Mutating a minibinder against a lactococcin 972 family bacteriocin

The binder covers a surface made mostly of loops, with a few strand residues, on a lactococcin 972 family bacteriocin from Streptomyces griseoviridis. The patch is hydrophobic in the middle, with exposed backbone and charged side chains around it.

Target sequence, possibly one domain of the protein: MKSFGKALALAAAGAALSAGVLASPASAQTARPPAELGKVSEWGMKKITVNPSAVTPKTVEEVGGGTWTYGTEITAEGKFCYSYYFHGSEMHKSTAKLGDVSKSATAAAGATSKASLTGSFLNTCTVYWGKS

Starting binder, 77 residues: QSEAEMARFIERVLRRNPRLINRIVEAVAGEPDANRRLHRFWRYLRRRLSLEETRIVMRAAVSMLEEWYEEERRRQQ

Folding the sequences together gives this model.
Amino acid sequence: MKSFGKALALAAAGAALSAGVLASPASAQTARPPAELGKVSEWGMKKITVNPSAVTPKTVEEVGGGTWTYGTEITAEGKFCYSYYFHGSEMHKSTAKLGDVSKSATAAAGATSKASLTGSFLNTCTVYWGKS
Amino acid sequence: QSEAEMARFIERVLRRNPRLINRIVEAVAGEPDANRRLHRFWRYLRRRLSLEETRIVMRAAVSMLEEWYEEERRRQQ
Repeated sequence: MKSFGKALALAAAGAALSAGVLASPASAQTARPPAELGKVSEWGMKKITVNPSAVTPKTVEEVGGGTWTYGTEITAEGKFCYSYYFHGSEMHKSTAKLGDVSKSATAAAGATSKASLTGSFLNTCTVYWGKS
Repeated sequence: QSEAEMARFIERVLRRNPRLINRIVEAVAGEPDANRRLHRFWRYLRRRLSLEETRIVMRAAVSMLEEWYEEERRRQQ
């Protein structure tokens, strides 16, 4: 029990029963594009919940013919929320939204659009990808 | 001992004691705003834990509070 006693004294005391369930929204493709993305022909989004079991809460998915990298990170400054999207053949964009604030990035074919922001620990991170 | 195993254990303990995280944060913060309490909790943890250990505990704390607020919002619909 190396540093376990230190961590336990700060977090909790007691025996464990059953784990909680993380709710994650699925990527959606059928609705009109959200205002956070503007005009796109194909797009997706995901609402990110903080994953207590992940060492690095990064996800990589193949979507729309490109590579979408997204996630959150807990930092001293708050919650970091990011959405990066690479597409080799089309102009594309990504958006990271944290609470009511969003950041967007647009990139030409062959580059990665990188959108990110940091804010309140308790704001919800929502990430988007899209292509023309 | 892996960080992922530690994180799962901490999550299990906190979920079995659903009010515990709030009591710990209140004890160290004395701050009425939940986000500012978490910033003070981060500083409290960093004095006692490494950066990675602190991130593990904070991820559990934020995850549980996010679930709490999400459940509360659904009940109000």

At the start, binder helices 2 and 3 lie across the target's Val50, Ile74, Phe121 and Leu122, with salt bridges to its Glu73 and Lys79. Every structure and outcome here comes from computational prediction, with nothing measured in the lab. Each mutant is made from the current lead and compared with it. Mutated residues are always the binder's.

1. The first mutant has threonine in place of Ile10, a helix 1 residue with no steady target contact. Predicted affinity is about the same, and the starting design stays the lead. The binder shifts, but the smaller, more polar threonine finds no partner either.

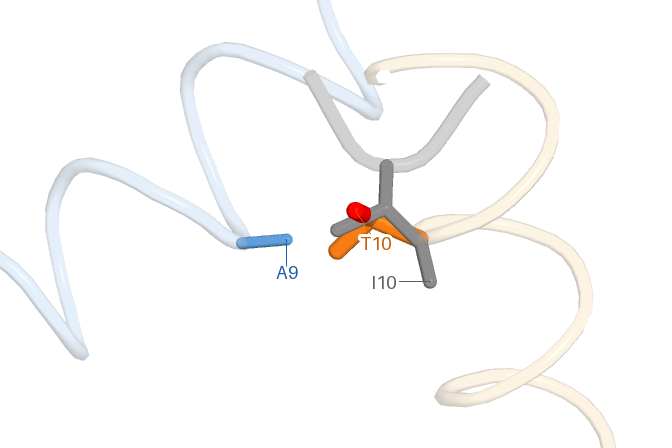
Threonine (orange) in place of Ile10 (gray), with target residues in blue, here Ala9. The close-ups each come from a single predicted structure, whose polar contacts are dashed; the text follows the consensus of the predictions, so the two can differ.

2. Methionine goes in place of Ala34, which grazes the target's Leu122 from helix 2. Computed binding holds level, and the mutation is dropped. In a shifted pose, methionine packs against Leu122 and the binder's Arg55 gains a hydrogen bond to the backbone of target Ile74, yet these additions bring no evident benefit.

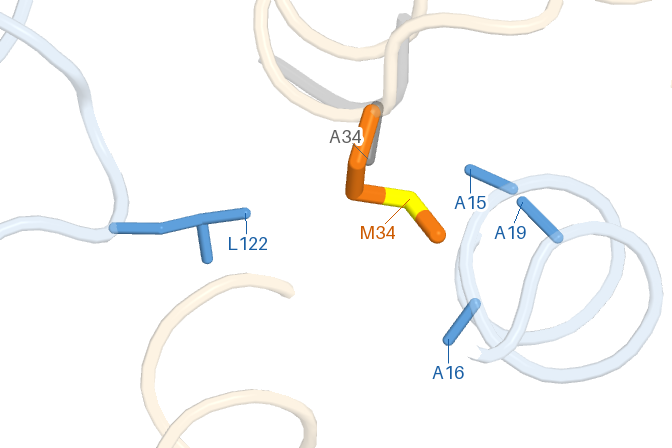
Methionine in place of Ala34, with target Ala15, Ala16, Ala19 and Leu122.

3. Helix 1 takes alanine in place of Glu26, which has no stable contact with the target. Predicted affinity rises sharply, and this mutant becomes the current lead. The pose shifts and alanine just brushes target Leu10, too little to explain the gain. Alanine's preference for helices, or the removal of a negative charge, may help.

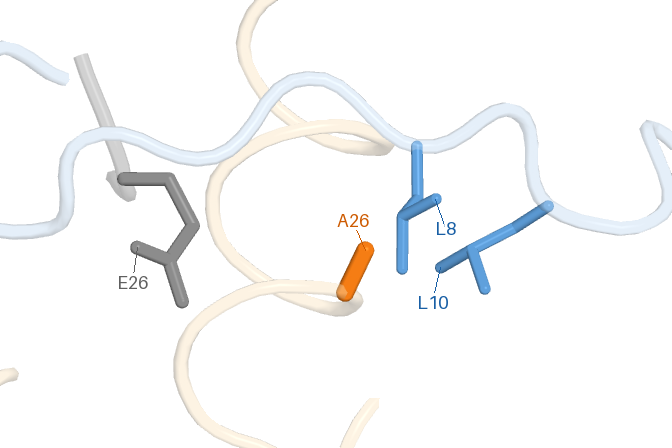
Alanine in place of Glu26, with target Leu8 and Leu10.

4. Next is aspartate in place of Glu67, a helix 3 residue resting against target Leu17. The modelled interface is about as good as before, so glutamate stays. The binder shifts and the shorter side chain loses that contact, which appears dispensable.

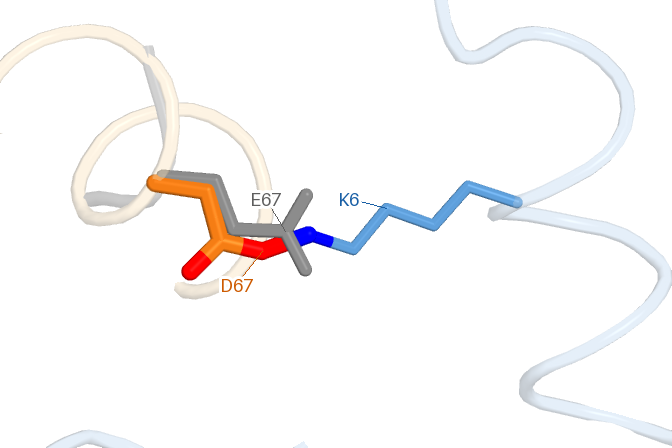
Aspartate in place of Glu67, with target Lys6.

5. This mutant carries isoleucine in place of Glu66. From helix 3, the glutamate packs on target Val50, hydrogen-bonds to its backbone and forms a salt bridge with target Lys79. The mutant is predicted to bind much worse and is discarded. Isoleucine packs on target Leu122 instead, and the pose shifts. Binder Arg55 now leans on target Glu73, but Arg59 loses target Val50 and Ile74, and Val62 loses Val50. The carboxylate probably anchors helix 3 in a way a hydrocarbon cannot.

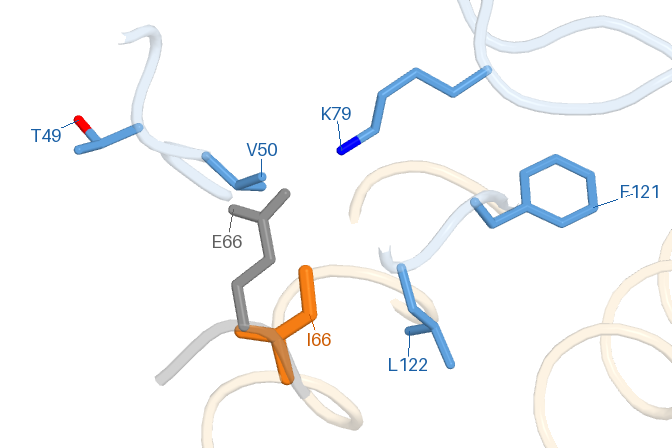
Isoleucine in place of Glu66, with target Thr49, Val50, Lys79, Phe121 and Leu122.

6. Leucine is tried in place of Phe9, a helix 1 residue without a steady target partner. Computed binding goes down steeply, and phenylalanine is kept. Leucine has no partner either. In the shifted pose, binder Gln1 reaches target Val55, and Glu3 and Met6 reach target Ser53, while Val62 loses target Ile74. The aromatic ring may support the packing of the binder's own helices.

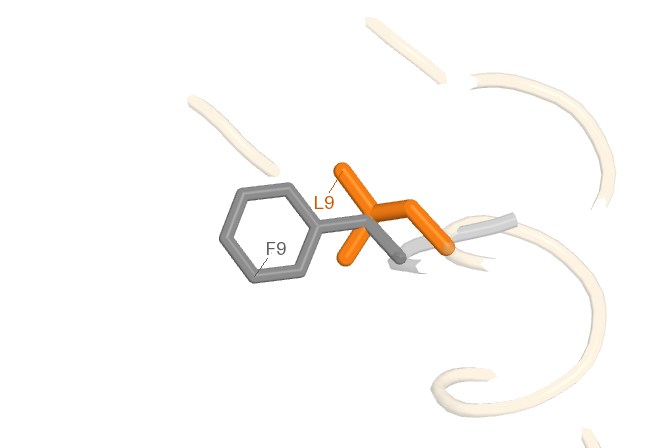
Leucine in place of Phe9, with no target residue near enough to show.

7. Helix 3 receives valine in place of Leu65, which packs against target Leu122. The mutation is expected to reduce affinity and is not kept. Valine still touches Leu122 in a shifted pose, but being shorter and less suited to a helix, it probably fits less well.

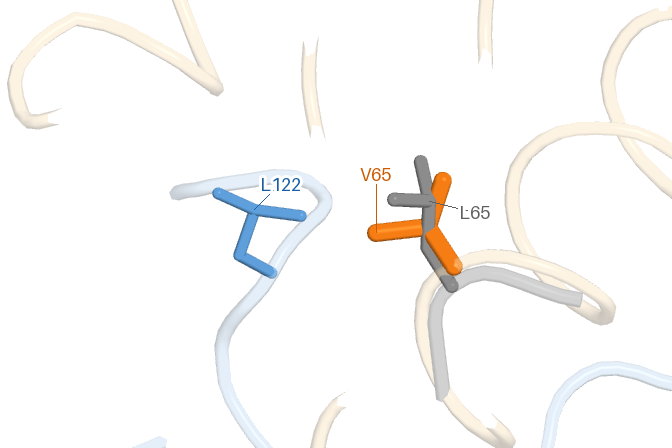
Valine in place of Leu65, with target Leu122.

8. Aspartate goes in place of Asn35. This helix 2 asparagine sits against target Ser120 and hydrogen-bonds both to it and to the backbone of target Phe121. The modelled interface deteriorates badly, and the lead stands. No reliable pose emerges, so new contacts cannot be read. A negative charge may be unwelcome against this loop, with target Glu77 in the neighbourhood.

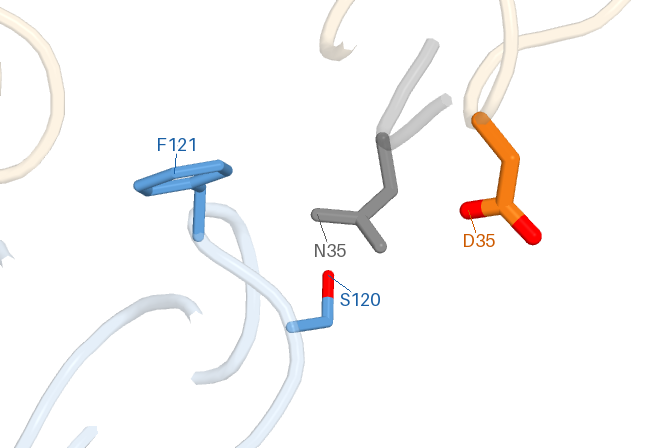
Aspartate in place of Asn35, overlaid on the earlier pose with target Ser120 and Phe121.

9. The loop at the binder's N-terminus gets tyrosine in place of Ser2, which makes no lasting target contact. Predicted affinity falls a long way, so serine remains. The binder adopts a different pose, with tyrosine only skimming target Ala19. That faint contact does not explain the loss.

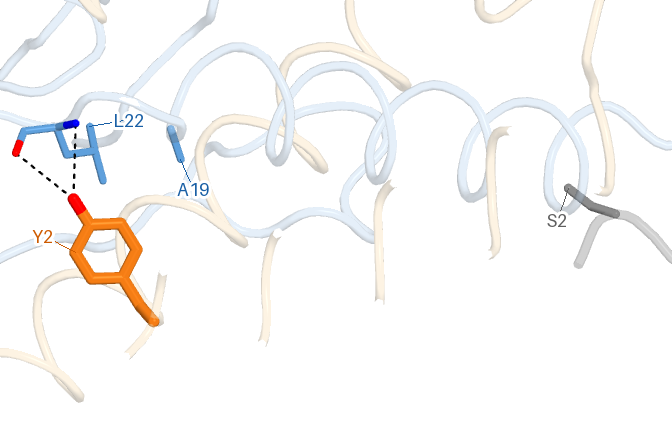
Tyrosine in place of Ser2, with target Ala19 and Leu22.

10. Here alanine stands in place of Arg48, a helix 2 residue with no steady hold on the target. Computed binding goes down heavily, and the mutant is set aside. The model cannot place the binder with confidence. Contacts offer no explanation, though arginine may matter to the binder's fold or overall charge.

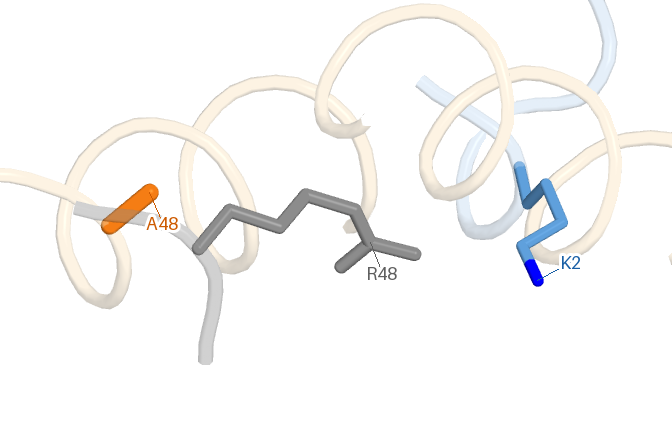
Alanine in place of Arg48, overlaid on the earlier pose with target Lys2.

11. Helix 3 takes lysine in place of Arg55, which forms a salt bridge with target Glu73. The mutant is predicted to bind far worse and goes no further. Lysine keeps the salt bridge, but the pose shifts and binder Arg59 comes off target Ile74. Charge alone seems insufficient, and arginine's longer reach and flat guanidinium group may help seat the helix.

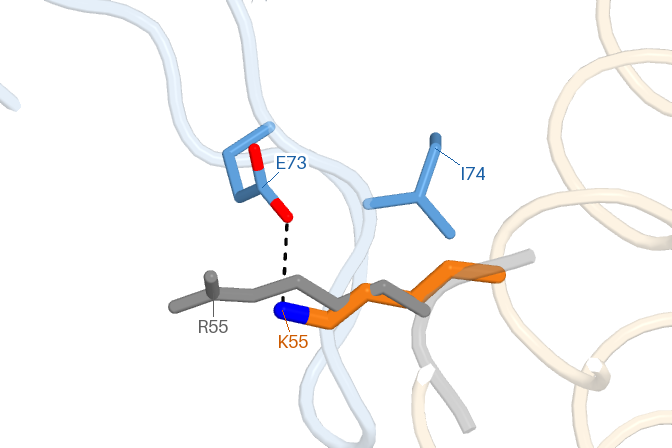
Lysine in place of Arg55, with target Glu73 and Ile74.

12. Arginine is put in place of Leu14, which has no regular target contact from helix 1. The mutation is expected to enhance affinity, and it joins Ala26 in the current lead. With the pose shifted, arginine packs against target Pro52 and hydrogen-bonds to target Ser53. Its long stem and polar tip plausibly suit a loop that offers a nonpolar ring beside a polar residue.

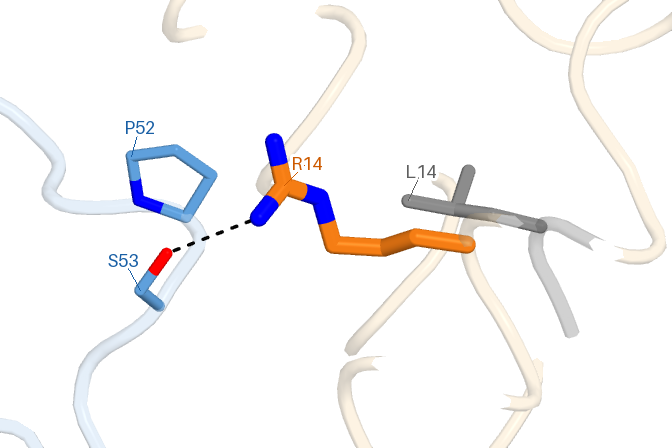
Arginine in place of Leu14, with target Pro52 and Ser53.

13. This mutant has serine in place of Asn35, the hydrogen-bonding partner of target Ser120 and the Phe121 backbone. Predicted affinity is essentially unchanged, and asparagine stays. Serine only grazes those residues, and binder Glu66 loses its packing on target Thr49. Since the hydrogen bonds can be spared, aspartate's charge is the likelier cause of the loss in mutant 8.

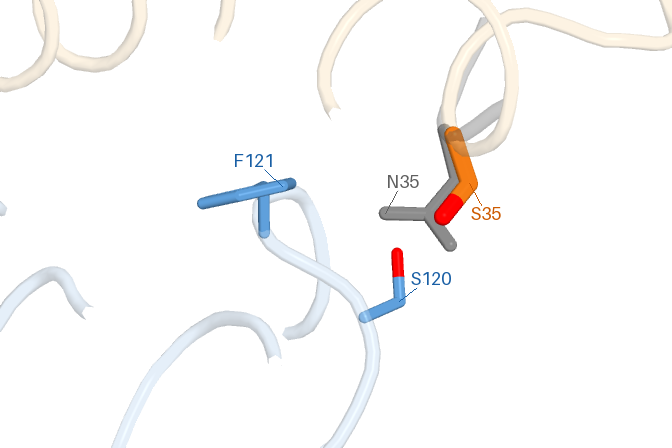
Serine in place of Asn35, with target Ser120 and Phe121.

14. Near the end of helix 3, valine goes in place of Arg74, which has no steady target contact. Computed binding stays level, and the lead is unchanged. Valine makes no contact either, consistent with a position outside the interface.

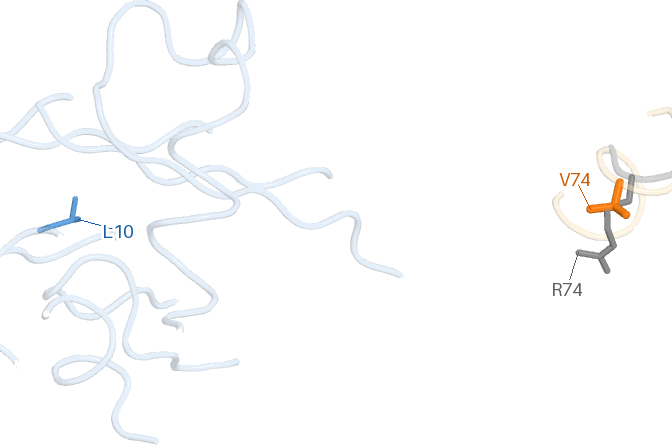
Valine in place of Arg74, with target Leu10.

15. Phenylalanine is tried in place of Met6, which in the current lead packs on target Val55 from helix 1. The mutant is predicted to bind about equally well and is not adopted. The pose shifts and the ring takes over the Val55 contact, so either hydrophobic side chain seems to serve.

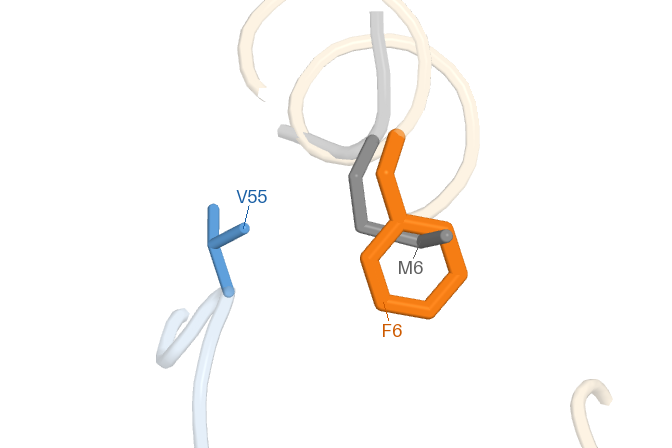
Phenylalanine in place of Met6, with target Val55.

16. Helix 3 gets isoleucine in place of Glu70, which lacks a stable target partner. The modelled interface neither improves nor deteriorates appreciably, and glutamate is retained. Isoleucine also engages nothing, so its hydrophobic surface apparently goes unused.

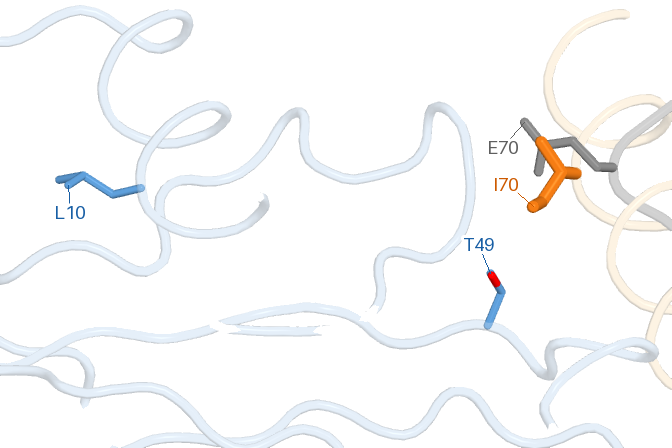
Isoleucine in place of Glu70, with target Leu10 and Thr49.

17. Threonine goes in place of Val28, a helix 1 residue in faint contact with target Leu122. Predicted affinity falls sharply, and valine is kept. The binder takes a different pose, in which threonine has no steady target contact. The two side chains are similar in shape, so the hydroxyl may disturb nonpolar packing within the binder or beside Leu122.

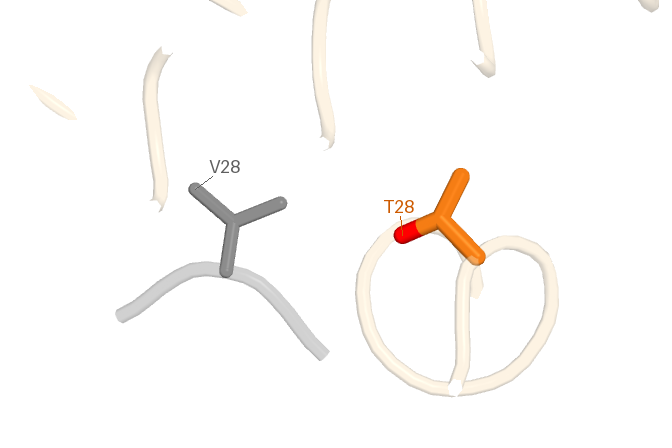
Threonine in place of Val28, with no target residue near enough to show.

The best design overall is mutant 12, with alanine in place of Glu26 and arginine in place of Leu14. It is predicted to bind far better than the starting design, and its interface is modelled with confidence.

Final binder: QSEAEMARFIERVRRRNPRLINRIVAAVAGEPDANRRLHRFWRYLRRRLSLEETRIVMRAAVSMLEEWYEEERRRQQ

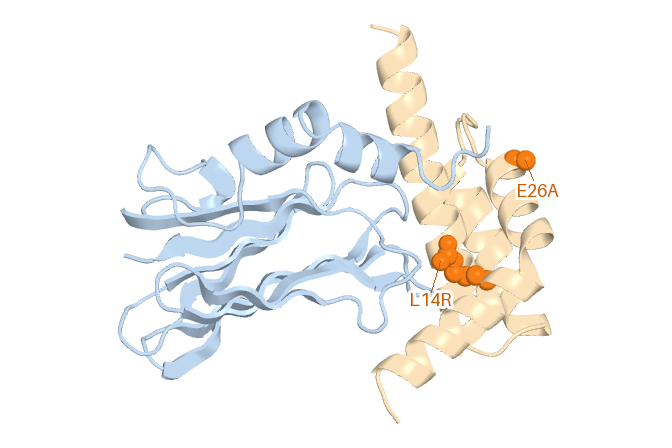
The final complex, with the target pale blue, the binder pale orange and the changed side chains, Arg14 and Ala26, as orange spheres.

For this target, the predictions favor a hydrophobic centre held by specific polar groups. Binder Leu38, Met58, Val62, Leu65 and Tyr69 cover target Phe121 and Leu122, with leucine preferred to valine at 65. Binder Trp42 lies along target Ile74 to Ala76, while His39 and Ser63 hydrogen-bond to the target backbone. Most of these positions were not varied, so their roles rest on modelled contacts alone.

Around that centre, the predictions favor glutamate at binder position 66, facing target Lys79 and the Val50 backbone, and a neutral polar residue at 35. They prefer arginine to lysine at 55, although Arg59 is the one that pairs with target Glu73 in the final model. Helix 1 extends the interface: arginine at 14 meets target Pro52 and Ser53, and Glu3, Ile10 and a large hydrophobic residue at 6 pack on target Val55.

The predictions also favor alanine at 26 and keeping Ser2, Phe9, Val28 and Arg48, despite their little or no target contact. They argue against a negative charge at 35, a hydrophobic replacement for Glu66 and a polar one for Val28, and show no gain from added hydrophobicity at 34, 70 or 74.